# Designing a minibinder for a Gemmata DUF4279 protein

The target is a DUF4279 domain-containing protein from Gemmata, and the sequence here may be just one domain of it. Its binding site combines an exposed strand (E122 to A129) with neighboring helices and a loop.

Target: MPGCVLRVDGAEFDPDAFLSASGLVTDTIYHRGDRRSARAIHTTSGFTALVCDEDENGFAGQVRSAIQYLHANSAALSHLRSCPGIAAVLDFGCDFPVQEVAGRFYQLPLALLTECTALGIEIELSVYATQ

Starting binder: MIIKIRIKKDGEIIKIRFVFELDGGKKELLIDFFVFIDKDGNVVILEYEVEDEDDDVSDEEKEKLIELAEKFIEKILKN

Backbone model:
Amino acid sequence: MPGCVLRVDGAEFDPDAFLSASGLVTDTIYHRGDRRSARAIHTTSGFTALVCDEDENGFAGQVRSAIQYLHANSAALSHLRSCPGIAAVLDFGCDFPVQEVAGRFYQLPLALLTECTALGIEIELSVYATQ
Amino acid sequence: MIIKIRIKKDGEIIKIRFVFELDGGKKELLIDFFVFIDKDGNVVILEYEVEDEDDDVSDEEKEKLIELAEKFIEKILKN
Repeated sequence: MPGCVLRVDGAEFDPDAFLSASGLVTDTIYHRGDRRSARAIHTTSGFTALVCDEDENGFAGQVRSAIQYLHANSAALSHLRSCPGIAAVLDFGCDFPVQEVAGRFYQLPLALLTECTALGIEIELSVYATQ
Repeated sequence: MIIKIRIKKDGEIIKIRFVFELDGGKKELLIDFFVFIDKDGNVVILEYEVEDEDDDVSDEEKEKLIELAEKFIEKILKN
């Protein structure tokens, strides 16, 4: 269960300059042209930052962690506005049996959506319907 | 099935994009919803647009995925 991750990338984005200027802590950094897999290369440069490692408290817990993360890192994240041509996404990962997918509780506070919008961050839910 | 749901707010309108990855990623259906939350907290779907680029998703399948997406939207945005 991947939890919640901030992902930022762009074809002309310079993640090294951003991270140096902002001080944001990241998990991975990659550059356009880097090998992504045996048969694919990265078409953008970017980084990922872990917001919440596991789904230990369910979706509600991931949301609480994301809010805390945005508040704790607001100064660093404000530097995103200086970066042209980026996609910044807060990605919540969810694993559910296919029969329960629509029955799961995915309440997303309007405050979180508003804060993300102010930073130029979009929200993504990645639902892996198993079984 | 993998469901990617991208959500952003533009003024009072919430745009929600669903990407349904089907048959192990061999086909996909994209549905964009434009949603409004009224003063009472009710979720109002203003419109939606369906994109089946490869024309390989049946009308019956589309109807089921639209219904599933509508249920997700209600769960995601309901207070």

The binder's first strand pairs with that target strand, while its helix lies near target V101 and L108. Binder positions run from 1 to 79, so every higher number belongs to the target. No binder here was made or tested; all structures and outcomes are predictions. Each candidate is built from and compared with the current lead, initially the starting binder.

## 1. What do I5L and N79H do?

The candidate ranks lower. On the first strand, leucine keeps I5's backbone pairing and packing with target L125, but nearby I3 loses its packing against V127 and K4 its hold on S126. At the tail, histidine gives up N79's hydrogen bond to Q107. Either swap could be responsible.

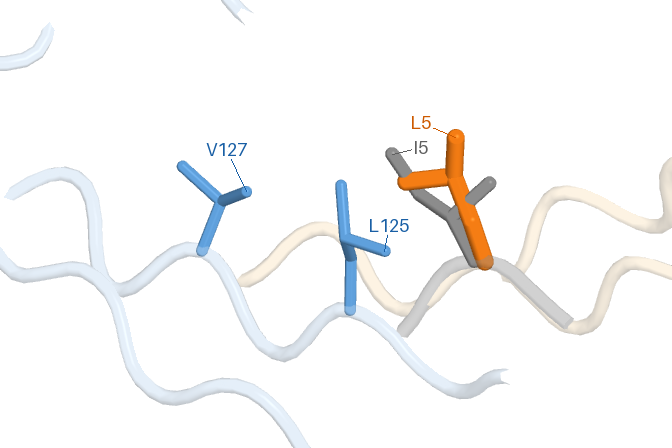
I5L beside target L125 and V127, with the old side chain gray, the new one orange and target residues blue. The close-ups each come from a single predicted structure, whose polar contacts are dashed; the discussion ignores those that don't recur across predictions.

## 2. How do K71R and F72M fare?

The modelled interaction gets stronger, making this the current lead. Both swaps sit in the helix. Arginine rests against target A102, which lysine only grazed. Methionine keeps F72's contact with V101 but drops V127. Arginine's reach or methionine's flexibility may improve the fit.

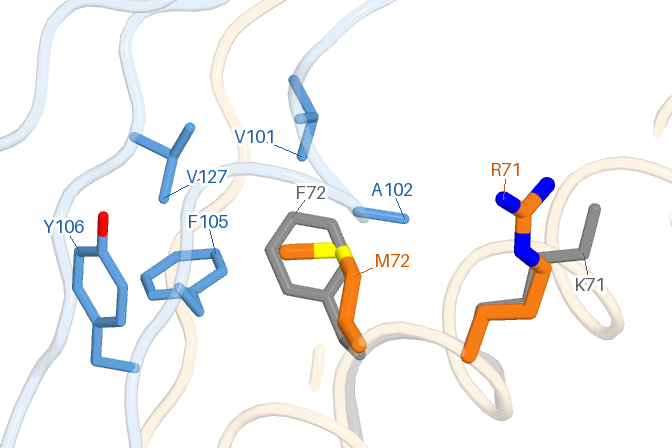
K71R and F72M near target V101, A102 and V127.

## 3. What follows from I5M and L68Y?

They come out far behind in the prediction. M5 still meets target L125, but the helix's L68 lay against A102, whereas the bulkier tyrosine only brushes V98 and A129. K4 and I7 also lose contacts, suggesting that the strand shifts, although K9 gains a hydrogen bond to T117.

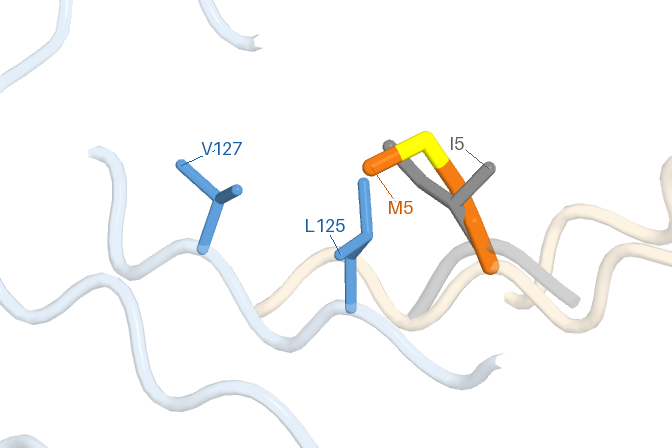
I5M with target L125 and V127.

## 4. What about K62I and K75G?

The ranking is about the same, and neither swap is kept. Helix position 62 has no steady target contact with either residue. K75 only skims the target around Y106 and Q107, as does glycine, so its side chain seems to contribute little.

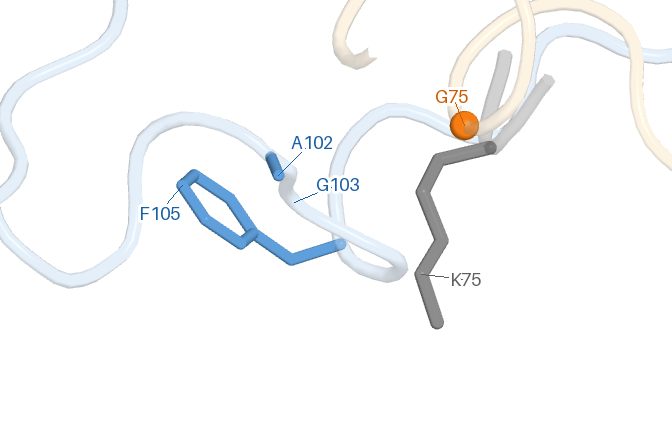
K75G near target A102, G103 and F105.

## 5. What is the effect of K8R and K75R?

The prediction hardly moves, and the current lead stands. On the first strand, arginine preserves K8's salt bridge to target E122, as expected of another positive residue. R75, like lysine, has only glancing contact with the loop.

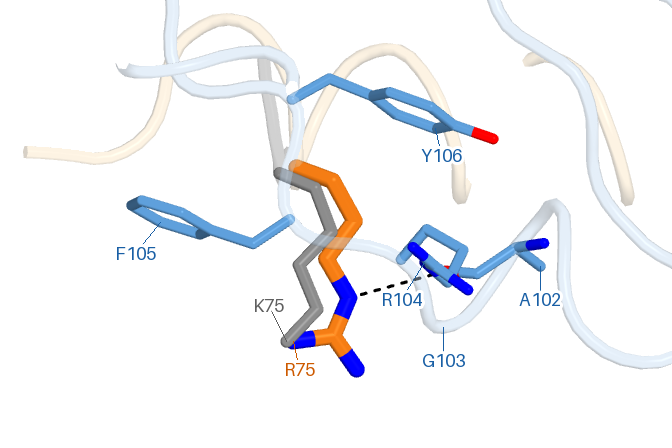
K75R beside target A102 through Y106.

## 6. Where do I7Y and K9D leave the design?

It ranks far lower, and no reliable bound arrangement emerges. In the current lead, strand residue I7 nestles among target L113, I123 and L125, while K9 lies against L113 and T117. Tyrosine may crowd this hydrophobic patch, and aspartate lacks lysine's long carbon chain, but new contacts cannot be assessed.

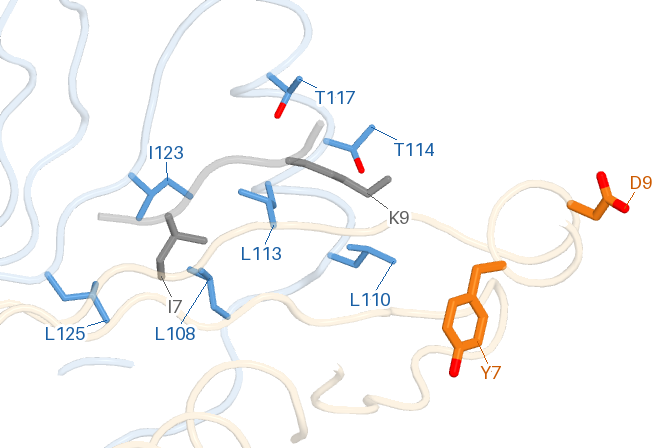
I7Y and K9D, laid onto the earlier design's pose, near target L113, T117, I123 and L125.

## 7. How does I5L do alongside M72F?

The modelled interaction gets much weaker. The restored phenylalanine touches target V127 instead of V101. L5 retains its contact with L125, but I7 loses its own, and K4 loses hydrogen bonds to S126 and Y128. As in the first candidate, leucine coincides with disturbed neighbors, hinting that isoleucine's branching suits this strand better.

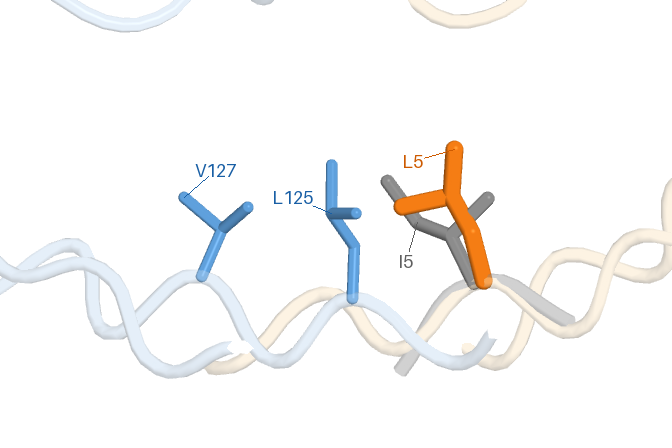
I5L next to target L125 and V127.

## 8. What comes of M72R and K78P?

This pair falls far behind in the prediction. Arginine trades methionine's hydrophobic contact with target V101 for a hydrogen bond to V98's backbone. In the tail, proline settles against L110 and L113, where lysine merely grazed Q107. I7 loses L113 and K4 loses contacts too, so the additions may come at the strand's expense.

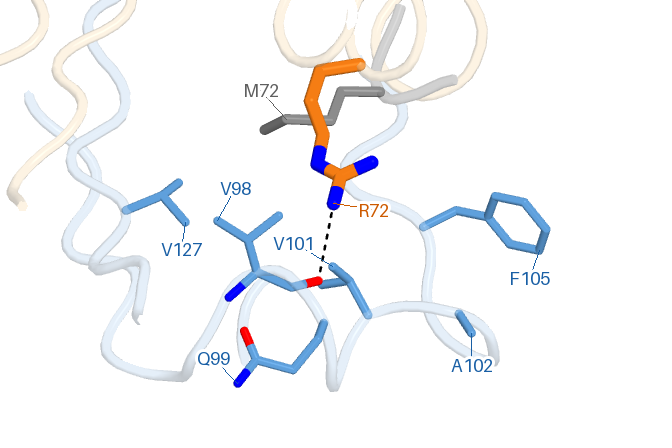
M72R near target V98, V101 and A102.

## 9. What happens with K75G and N79Q?

The candidate ranks higher and becomes the current lead. N79 hydrogen-bonded to target Q107; the longer glutamine bonds to L108's backbone and lies against L110. G75 only skims the loop, as lysine did. Since K75G appeared earlier in a neutral pair, glutamine is the likelier contributor, though it is never tried alone.

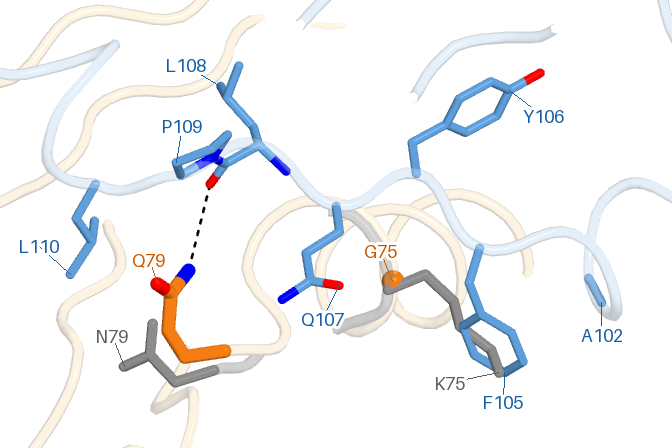
K75G and N79Q along target F105 through L110.

## 10. How do M1F and G75D compare?

They rank lower. At the strand's start, phenylalanine keeps M1's contacts with target A129 and adds V98. Aspartate, like glycine, only brushes the loop. The contacts do not explain the decline.

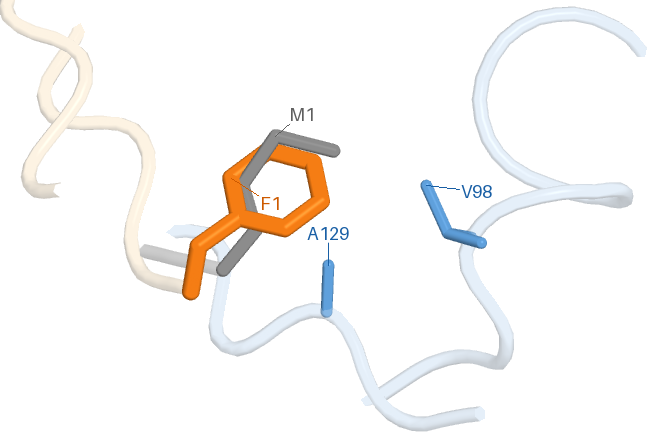
M1F with target V98 and A129.

## 11. What do I3V and I14L change?

The modelled interaction weakens greatly. The smaller valine keeps I3's backbone pairing with target V127 but loses the side-chain packing. On the second strand, leucine only grazes L113, which I14 fitted against. I7 also loses L113 and L125, and K8 its salt bridge. Even conservative swaps appear able to loosen this hydrophobic seam.

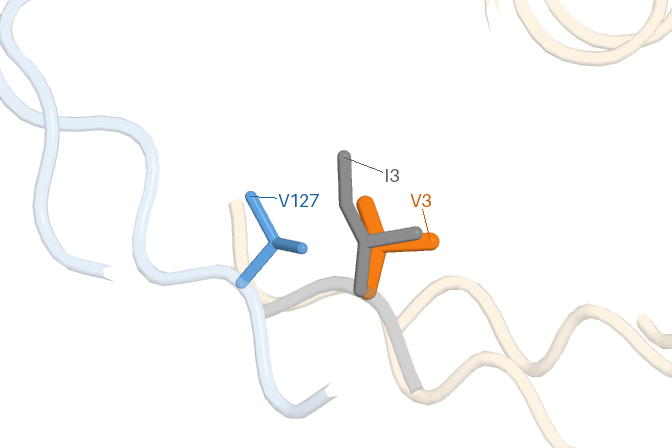
I3V opposite target V127.

## 12. And G75R with Q79F?

The design comes out behind in the prediction. Unlike glycine, R75 hydrogen-bonds to the target backbone at A102 and Q107 and rests against G103 and Y106. However, phenylalanine cannot form glutamine's side-chain hydrogen bond to L108, and both it and third-strand I37 lose L110. Those losses may outweigh the gains.

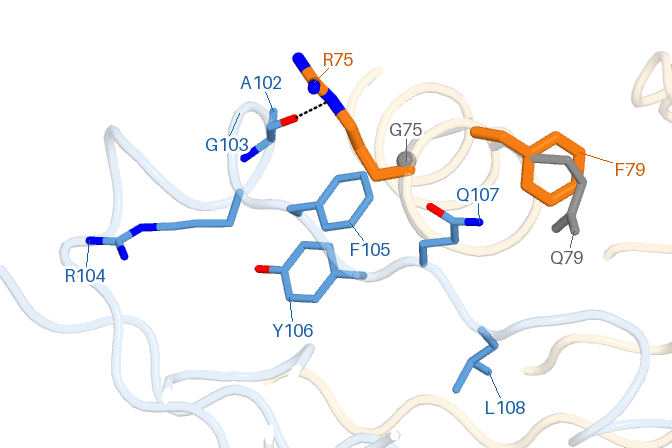
G75R and Q79F along target A102 through L108.

## 13. What results from M1F and M72H?

The candidate ranks far lower. F1 touches target V98, but M1's backbone pairing with A129 is gone. The more polar histidine meets A102 instead of methionine's partner V101, and I37 loses L110. Both strand and helix seem less well anchored.

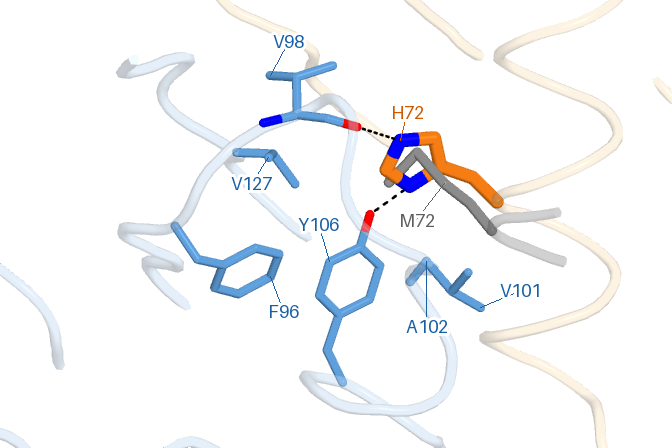
M72H near target V98, V101 and A102.

## 14. How do K9R and M72G turn out?

The modelled interaction gets weaker. Arginine keeps K9's contact with target L113, while glycine has no side chain to cover V101 and only skims A102. That missing packing, together with glycine's poor helix-forming tendency, is a plausible cause.

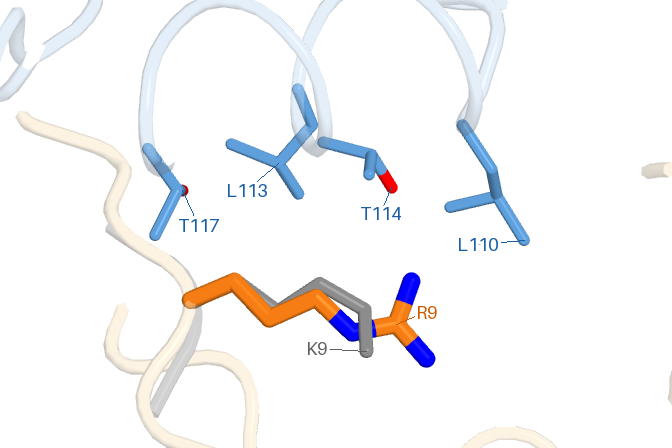
K9R near target L110, L113, T114 and T117.

## 15. What is the outcome of I2R and Q79N?

The pair ranks lower. On the first strand, arginine lies against target Y128 as isoleucine did. The shorter asparagine loses glutamine's hold on L108 and L110, which supports a role for Q79's reach. K4 also loses S126 and I37 loses L110, so the cause remains uncertain.

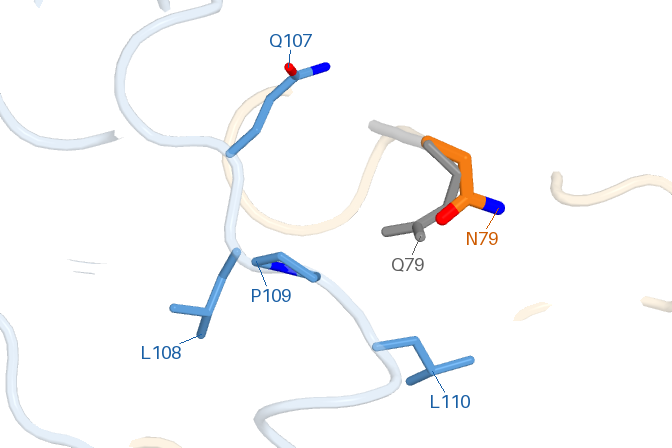
Q79N beside target Q107 through L110.

## 16. What about I3L and R6L?

They come out far behind in the prediction. L3 retains isoleucine's contacts with target V127. Its strand neighbor R6 lay against V89 and formed salt bridges to E122 and E124, which uncharged leucine cannot do. K4 picks up a bridge to E124, but apparently too little is recovered, with I2 and I14 also losing their packing.

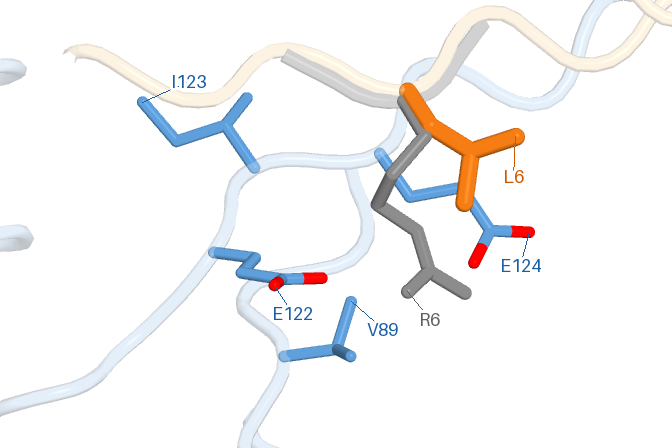
R6L near target V89, E122, I123 and E124.

## What does this target want from a binder?

The best design is candidate 9, which carries K71R, F72M, K75G and N79Q. It ranks far higher than the start, with a confidently predicted interface.

Final binder: MIIKIRIKKDGEIIKIRFVFELDGGKKELLIDFFVFIDKDGNVVILEYEVEDEDDDVSDEEKEKLIELAERMIEGILKQ

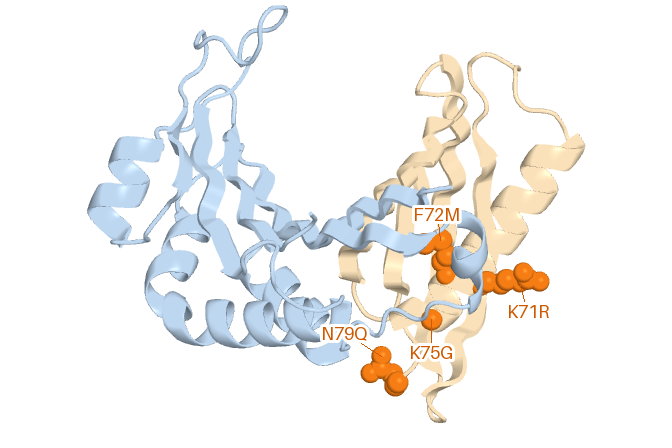
The final complex, with the target pale blue, the binder pale orange and side chains changed from the start as orange spheres.

The predictions favor a strand whose M1, I3, I5 and I7 pair with target A129, V127, L125 and I123. Isoleucines suit the hydrophobic side, with I14 and I37 covering target L113 and L110. On the other side, they favor positive residues at 6 and 8 facing target E122 and E124, with K4 bonding to S126.

In the helix, the preferred arrangement puts L68 and flexible, nonpolar M72 against target V101, R71 against A102, and I76 against L108 and L125. Position 75 appears tolerant, while glutamine at 79 reaches L108's backbone and L110.

The predictions argue against reshaping the strand's isoleucines, removing R6's charge, or placing a polar residue or glycine at 72. Because swaps come in pairs, each of these preferences is an inference.